The starting design is a 116-residue nanobody that sits against helices and neighbouring loops of an Rhs family protein from Gammaproteobacteria. All structures and binding outcomes here are computed, not measured.

Target: MVSGANGGSRALQVLPEFTNGRKAFEHYAKHSKGVVLGKKGNVKAKPGGADVPEFASYDAYVGAASSFWSPSARKGILEGTRADGSILRFEPSTGYFGVMRNGKISTFFRPDGDGLKYFKDQL

Starting design: QLQLVESGGGLVQAGGSLRLSCTASGSTEFMGWFRQGPGKEREFVAVIFDGDGKTYYVDSVKGRFTISRDNAKNTLYLQMNSLKSEDTAVYYCAAKSAYGKPRLYWGKGTRVTVSS

Predicted complex (target, then binder):
């Protein structure tokens, strides 16, 4: 996290990014478009389809995933840390879930069903 | 700023072929083709990753379209064979710059019309 006045014009917040563009594209395809890119070059439909189709473009998805870690976080955001050091966030009002490790985004999406249970199960 | 310039679109009869090209002004992490048909959202067609050259295709074009890249010319290709009327769309080149922010840059698009 970059130090500075919260919300002030004197410093800009540095939001996390995915590890690289390939990871970002894979997660965008899976969660925004419902398409899983397989290891053998195959493309498969995600069971249940896209879970965050509201982020229709790559830029929208990646921007939302990054903004989810804003220090001016929304009320009611839950956060936990796995034994491996991963930081998990869950926002009950939207159902959004995200994982960050070593300052990089691992994933961002809306889990099916009971998102709070999913969040707790991932800890 | 990464610039992308497409070419190669046109009118072709069903069963025919076209080759699209896209030249990038700088280094990329990956490049791909998207398309937007009449009244439809822009959809993924194919992607190639610069690191390992791995390619992916949407199922509706697999076996008919081939994405490739000439790294020396910084140029992306899409060879489209056995074209069908449902392939009619504006085809867009997209790329993730190797440097800078995590966003895609887009070309202006090239129109492909497949007539019966």
């Amino acid at each position: 996290m970059v130090s500075g006045a919260n919300g002030g014009s004197r410093a800009l917040q540095v939001l996390p990014e995915f590890t690289n563009g390939r990871k970002a594209f894979e997660h965008y395809a899976k969660h925004s478009k419902g398409v899983v890119l397989g290891k053998k070059g195959n493309v498969k439909a995600k069971p249940g389809g896209a879970d965050v189709p509201e982020f229709a473009s790559y830029d929208a998805y990646v921007g939302a995933a990054s903004s989810f870690w804003s220090p001016s976080a929304r009320k009611g955001i839950l956060e936990g840390t796995r034994a491996d050091g991963s930081i998990l966030r869950f926002e009950p009002s939207t159902g959004y879930f995200g994982v960050m490790r070593n300052g990089k985004i691992s994933t961002f999406f809306r889990p099916d069903g009971d998102g709070l249970k999913y969040f707790k199960d991932q800890l | 700023q990464l610039q992308l310039v497409e070419s190669g679109g046109g009118l072709v009869q069903a069963g025919g072929s076209l080759r699209l090209s896209c030249t990038a002004s700088g280094s990329t992490e990956f490049m791909g083709w998207f398309r937007q048909g009449p009244g439809k959202e822009r959809e993924f067609v194919a992607v190639i990753f610069d690191g390992d050259g791995k390619t992916y295709y949407v199922d509706s074009v697999k076996g008919r379209f081939t994405i490739s890249r000439d790294n020396a010319k910084n140029t992306l290709y899409l060879q489209m064979n056995s074209l069908k009327s449902e392939d009619t769309a504006v085809y867009y080149c997209a790329a993730k710059s190797a440097y800078g922010k995590p966003r895609l840059y887009w070309g202006k698009g090239t129109r492909v019309t497949v007539s019966s």

Residues are numbered sequentially along each chain, not by an antibody scheme. The binder's Phe30, Phe44 and Val47 gather around Phe25 on a target helix, while its Phe49, Asp52 and Tyr56 meet target Arg22 through packing, a salt bridge and a hydrogen bond, respectively. Tyr56 also lies against the target's strands and loop from Leu37 to Val43. Elsewhere, binder Pro102 rests on target Glu17 and Val62, and binder Leu104 on target Tyr58.

The binder is first changed by valine in place of Phe49 and histidine in place of Tyr56. What follows for predicted binding is a large impairment, with no reliable pose. Both original rings contact target Arg22, so smaller side chains may leave it poorly covered, though neither edit can be blamed alone.

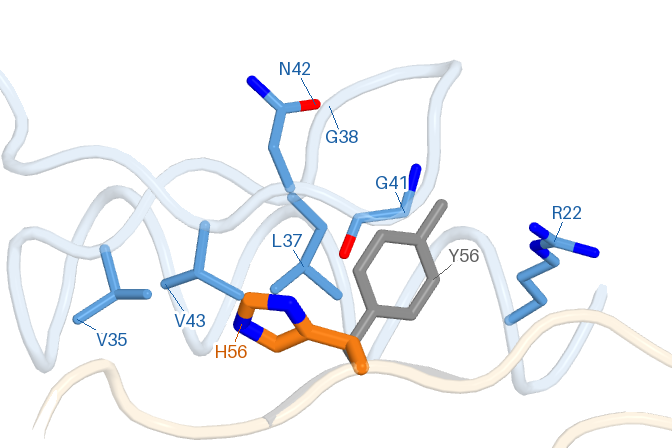
Histidine (orange) in place of Tyr56 (gray), overlaid on the earlier pose, with target Arg22, Leu37 and Val43 (blue). Here and below, any dashes link polar atoms that lie close in one sampled model; the text goes by what most predictions agree on, which may be fewer bonds.

The variant with arginine in place of Lys54 and alanine in place of Thr55 is expected to bind more strongly than the running best. Arg54 keeps lysine's hydrogen bond to the backbone of target Lys39 and adds packing against Lys40 and Gly41 in the same loop. That may explain the gain, despite a positive charge remaining near target Arg22. Binder position 55 only grazes the target either way. Both edits carry forward.

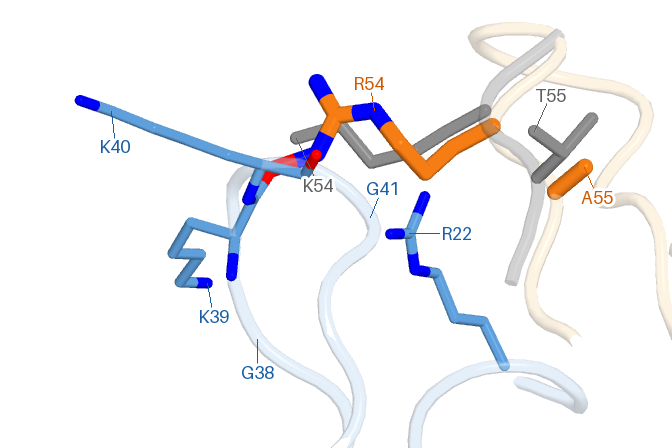
Arginine in place of Lys54 and alanine in place of Thr55, with target Arg22, Lys39, Lys40 and Gly41.

For the binder carrying threonine in place of Tyr56 and methionine in place of Lys96, predicted association is strongly disfavored relative to the running best. No dependable pose emerges. Lys96 hardly engages the target in the running best, so the likelier cause is that threonine cannot span target Arg22 and the strands as tyrosine does.

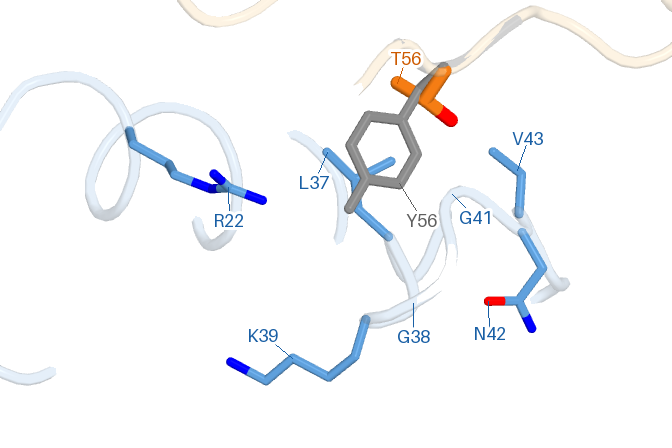
Threonine in place of Tyr56, overlaid on the earlier pose, with target Arg22, Leu37 and Gly41.

Tryptophan in place of Phe30 and glutamate in place of Tyr56 send computed binding far below the running best, leaving the pose uncertain. Tryptophan may crowd the space among target Gly21, Phe25 and Tyr58, while glutamate would put a charge against nonpolar target Leu37 and Val43.

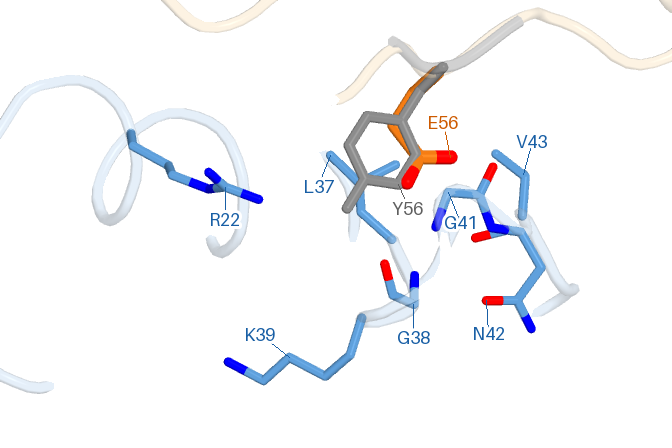
Glutamate in place of Tyr56, overlaid on the earlier pose, with target Arg22, Leu37 and Val43.

Next come asparagine in place of Asp52, serine in place of Arg54 and tyrosine in place of Arg103. A severe loss of predicted binding follows. The salt bridge to target Arg22 and the hold on the target's Lys39 loop disappear, and the binder shifts, its new side chains merely brushing other residues. The lost contacts may have helped set its orientation.

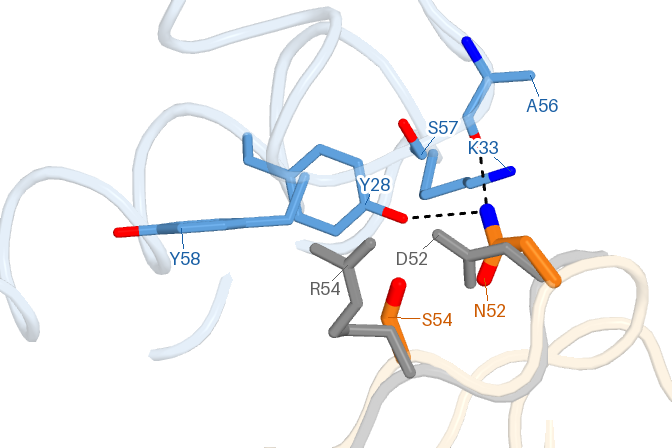
Serine in place of Arg54 and asparagine in place of Asp52, with the old binder overlaid on the new pose near target Tyr28, Ser57 and Tyr58.

A variant with alanine in place of Glu29, histidine in place of Tyr56 and tyrosine in place of Leu104 is expected to bind far more weakly than the running best. It cannot be placed with confidence. The original residues hydrogen-bond to target Gly21, Arg22 and Asp59, respectively, so three separate parts of the interface are disturbed at once.

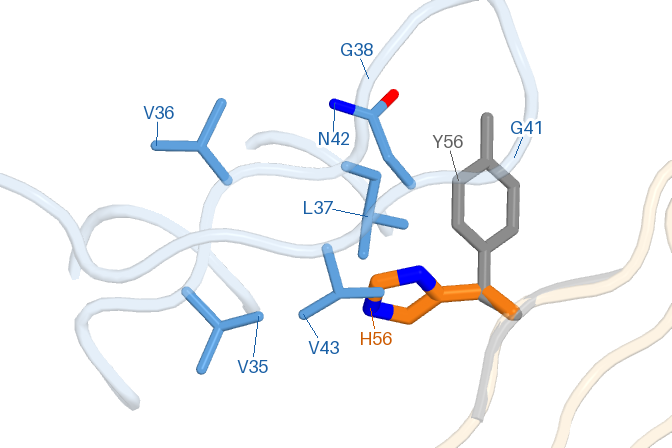
Histidine in place of Tyr56, overlaid on the earlier pose, with target Leu37, Gly38 and Val43.

With tyrosine in place of Arg54 and tryptophan in place of Leu104, modelled association is heavily disfavored against the running best. Bulky rings might fit poorly where arginine follows the target's Lys39 loop and leucine meets target Tyr58, but there is no trustworthy pose to confirm this.

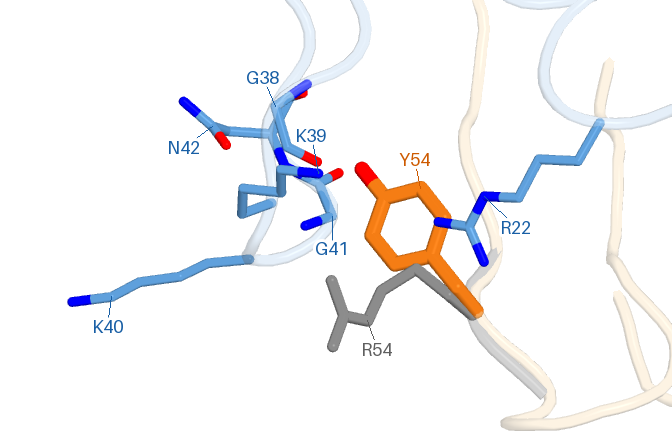
Tyrosine in place of Arg54, overlaid on the earlier pose, with target Arg22, Lys39 and Lys40.

Glutamine in place of Arg54, glutamine in place of Pro102 and lysine in place of Arg103 lift predicted binding above the running best. Gln102 keeps proline's packing and adds hydrogen bonds to target Tyr58, Ser66 and the backbone of Phe18 and Val62. Unlike proline, glutamine can donate such bonds, a plausible source of the gain. Gln54 keeps only the contact with target Lys40 but removes a positive charge near target Arg22, while binder position 103 stays peripheral. All three edits are kept.

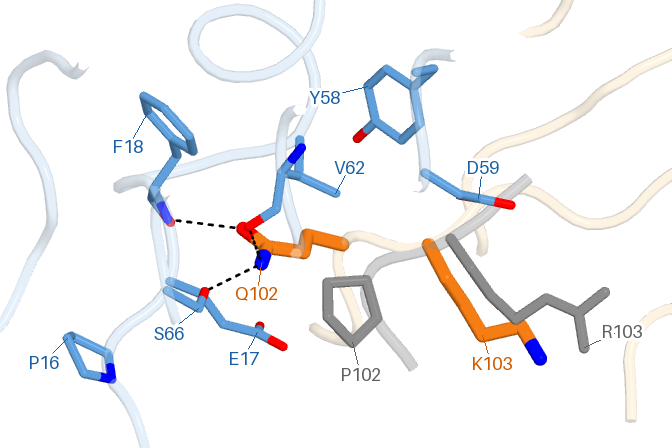
Glutamine in place of Pro102 and lysine in place of Arg103, with target Glu17, Phe18, Tyr58, Val62 and Ser66.

The binder then takes glutamine in place of Lys96 and proline in place of Lys101. The predicted result is enhanced binding. Where Lys96 rested against target Gly21, Gln96 both packs against and hydrogen-bonds to target Tyr58, suggesting that a neutral amide suits this polar aromatic residue. Pro101, like the lysine before it, only skims target Glu17. Binder Gln102 gives up contacts with target Tyr58 and Val62 and settles against Phe18. Both edits join the running best.

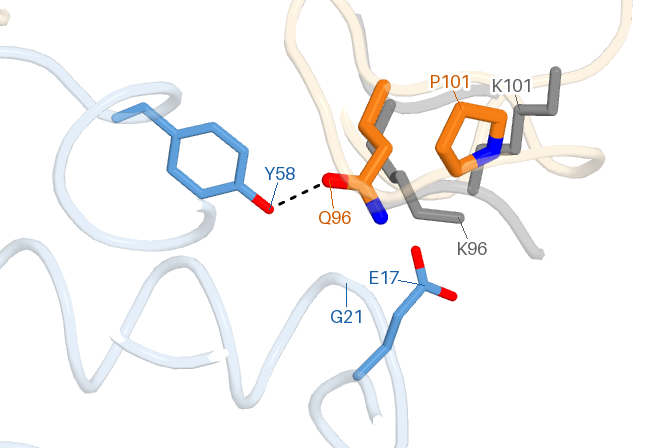
Glutamine in place of Lys96 and proline in place of Lys101, with target Glu17, Gly21 and Tyr58.

The variant with methionine in place of Gln96 and phenylalanine in place of Gln102 is predicted to bind much more weakly than the running best. These nonpolar side chains still find packing, but cannot reproduce the amides' hydrogen bonds to target Tyr58 and the Phe18 backbone. Binder Phe30 and Phe44 also lose contacts, suggesting that the disturbance reaches the aromatic cluster.

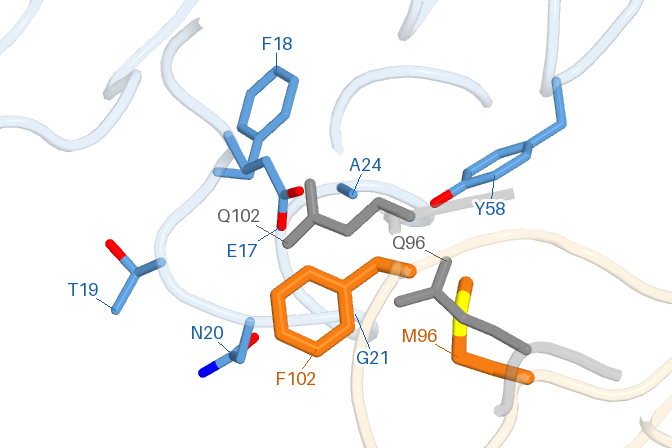
Phenylalanine in place of Gln102 and methionine in place of Gln96, with target Phe18, Asn20, Gly21 and Tyr58.

For the binder carrying isoleucine in place of Gln54 and leucine in place of Tyr56, computed association is strongly disfavored. Leu56 still touches target Leu37 and Gly41, but loses tyrosine's other packing and its hydrogen bonds to target Arg22 and Gly38. Ile54 lets go of target Lys40. Hydrophobicity alone seems insufficient here.

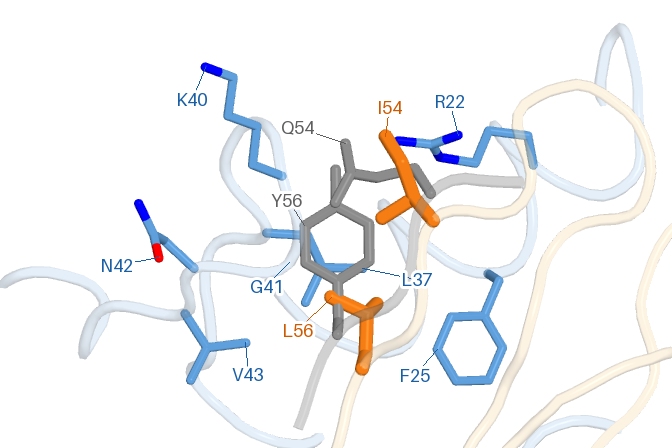
Leucine in place of Tyr56 and isoleucine in place of Gln54, with target Arg22, Leu37, Lys40 and Gly41.

Alanine in place of Val47, glutamine in place of Phe49 and valine in place of Gln102 bring predicted binding sharply down, with no settled pose. The first two edits probably thin the nonpolar cover over target Phe25, and valine's side chain cannot hydrogen-bond to the backbone of target Phe18.

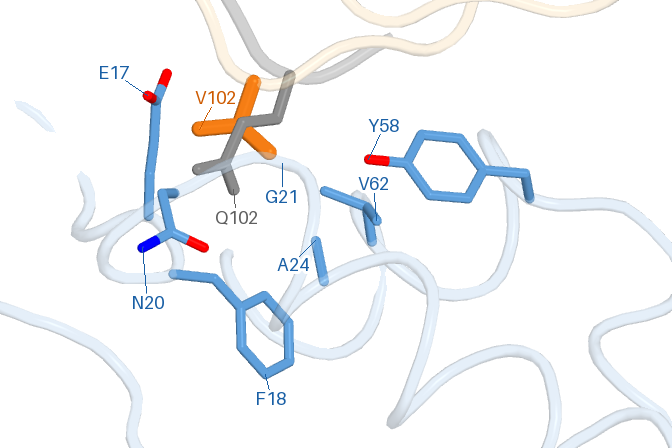
Valine in place of Gln102, with target Glu17, Phe18 and Tyr58.

The binder is changed by leucine in place of Glu29 and tyrosine in place of Val47. A large impairment of modelled binding follows, and the pose is unresolved. Leucine cannot make glutamate's hydrogen bond to the backbone of target Gly21, and tyrosine may be too large for valine's spot against target Phe25.

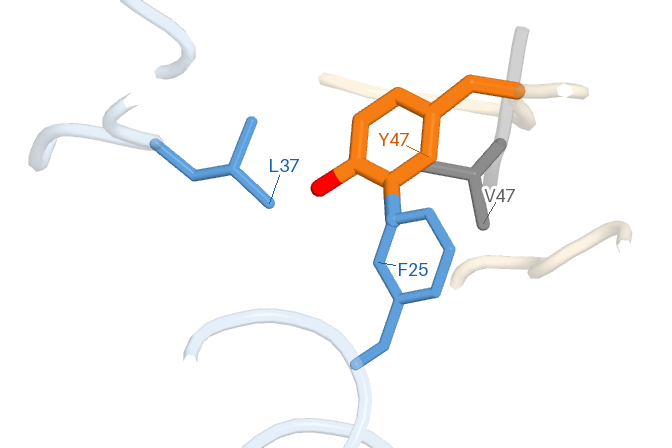
Tyrosine in place of Val47, with target Phe25 and Leu37.

The variant with proline in place of Gln54 and methionine in place of Leu104 is expected to bind about as well as the running best. Both keep their predecessors' contacts, with Pro54 adding target Gly41 and the flexible Met104 reaching target Phe25. However, binder Asp52 loses its salt bridge to target Arg22, so gains and losses may cancel. Neither edit is kept.

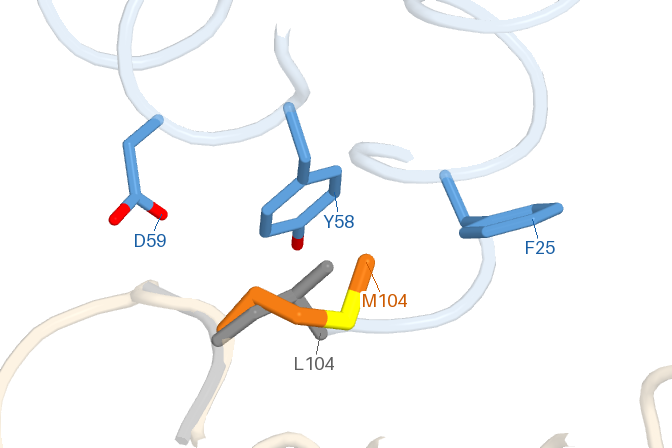
Methionine in place of Leu104, with target Phe25, Tyr58 and Asp59.

With aspartate in place of Glu29, alanine in place of Asp52 and glycine in place of Tyr56, predicted association is far less favorable than for the running best. No convincing pose is found. Target Arg22 is stripped of both polar partners, the target strands lose the ring that covered them, and the shorter aspartate may not reach target Gly21.

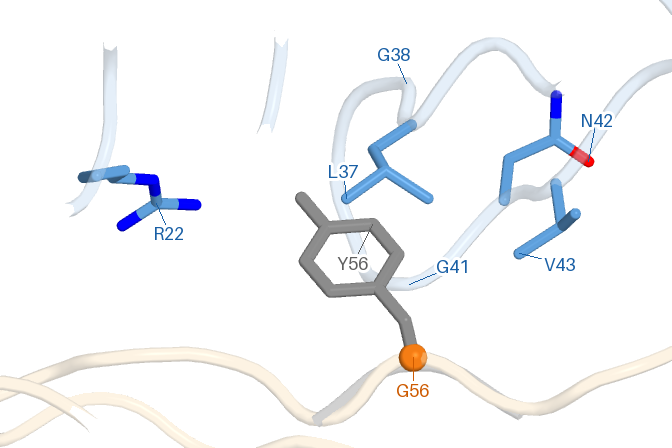
Glycine in place of Tyr56, overlaid on the earlier pose, with target Arg22, Leu37 and Val43.

Tryptophan in place of Asp52, histidine in place of Pro101 and tryptophan in place of Leu104 push computed binding steeply down. Trp52 forfeits the salt bridge and finds no stable partner, while His101 stays marginal. Trp104 gains packing against target Phe25 and a hydrogen bond to target Tyr58, but loses its backbone bond to target Asp59. Binder Glu29 and Phe30 also lose contacts, so the added bulk seems to cost more than it brings.

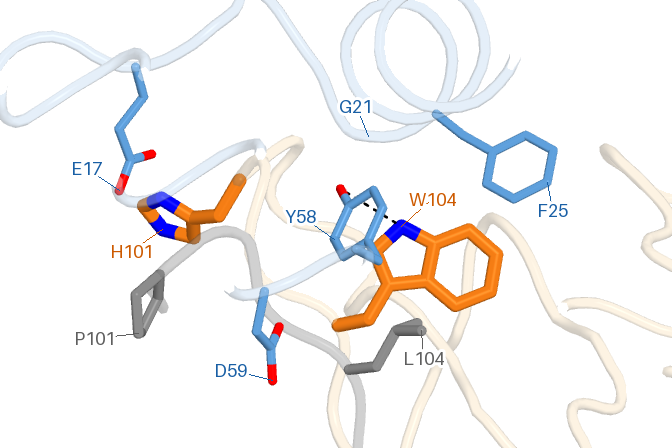
Tryptophan in place of Leu104 and histidine in place of Pro101, with target Glu17, Phe25, Tyr58 and Asp59.

The next edits are tryptophan in place of Phe49 and tyrosine in place of Ala55. What follows is a major drop in predicted binding. Trp49 still lies against target Arg22 and Phe25, and Tyr55 only grazes target Gly41, as alanine did. Binder Gln54 and Tyr56 lose touch with target Lys40 and Asn42, respectively, but these modest changes do not explain so large a drop.

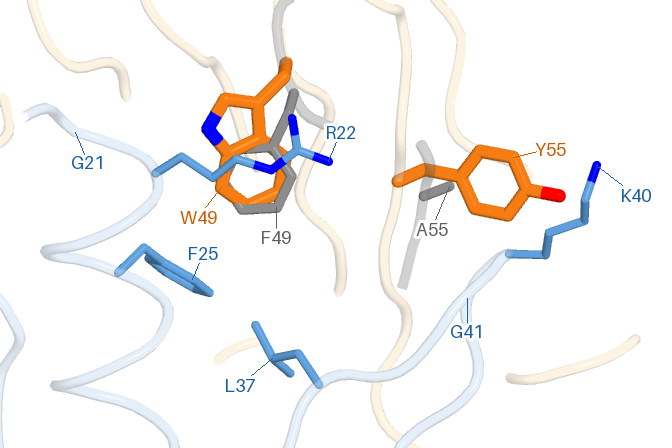
Tryptophan in place of Phe49 and tyrosine in place of Ala55, with target Arg22, Phe25 and Gly41.

A variant with lysine in place of both Gln54 and Gln96 is expected to bind far more weakly than the running best. Lys54 trades packing against target Lys40 for a hydrogen bond to the Lys39 backbone, and Lys96 leaves target Tyr58 for Gly21. Losing the Tyr58 bond and restoring positive charge opposite a basic patch may both contribute.

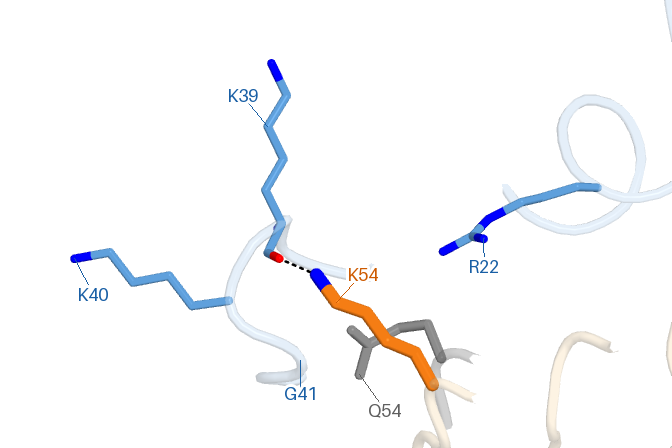
Lysine in place of Gln54, with target Arg22, Lys39 and Lys40.

For the binder carrying tyrosine in place of Gln54 and tryptophan in place of Tyr56, predicted association is disfavored relative to the running best. Tyr54 maintains contact with target Lys40. Trp56 preserves much of the strand packing and the bond to the backbone of target Gly38, but leans on target Arg22 without hydrogen-bonding to it. This partial mimicry may be why the loss is milder than in other variants that replace Tyr56.

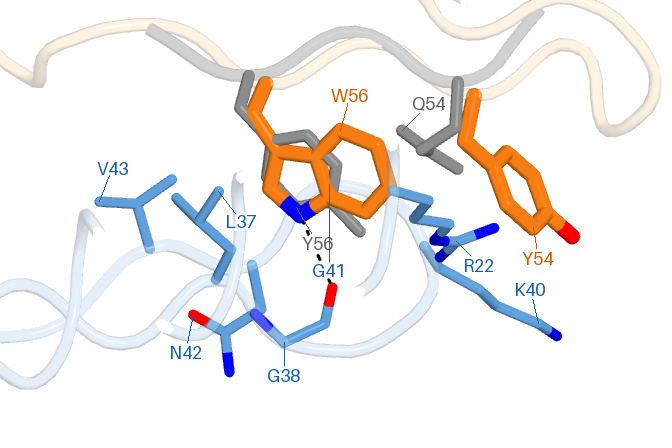
Tryptophan in place of Tyr56 and tyrosine in place of Gln54, with target Arg22, Leu37, Gly38 and Lys40.

The best design overall has glutamine in place of each of Lys54, Lys96 and Pro102, alanine in place of Thr55, proline in place of Lys101 and lysine in place of Arg103. It is predicted to bind far better than the start, through a confidently modelled interface.

Final design: QLQLVESGGGLVQAGGSLRLSCTASGSTEFMGWFRQGPGKEREFVAVIFDGDGQAYYVDSVKGRFTISRDNAKNTLYLQMNSLKSEDTAVYYCAAQSAYGPQKLYWGKGTRVTVSS

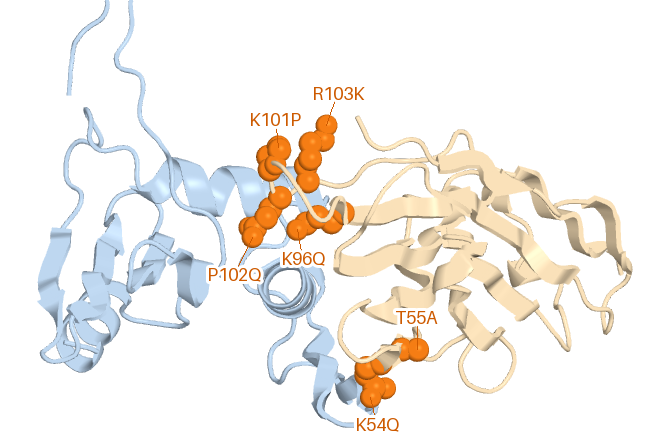
The final complex, with the target pale blue, the binder pale orange and side chains that differ from the start as orange spheres.

Against this target, the predictions favor tyrosine at binder position 56, where it covers the target's strands and hydrogen-bonds to Arg22 and the Gly38 backbone. Every variant replacing it fares worse, though always alongside other edits. They also favor keeping the binder's nonpolar Phe30, Phe44, Val47 and Phe49 around target Phe25, and its acidic Glu29 and Asp52 facing target Gly21 and Arg22, although one variant loses the salt bridge at no net cost.

Around that core, the predictions favor glutamines at binder positions 96 and 102, hydrogen-bonding to target Tyr58 and the Phe18 backbone. Binder position 54 appears to suit a neutral residue resting on target Lys40, and position 104 a leucine, or perhaps methionine, against target Tyr58. They argue against shrinking or enlarging the core side chains, exchanging the hydrogen-bonding amides for nonpolar groups, and returning lysines to binder positions 54 and 96 together.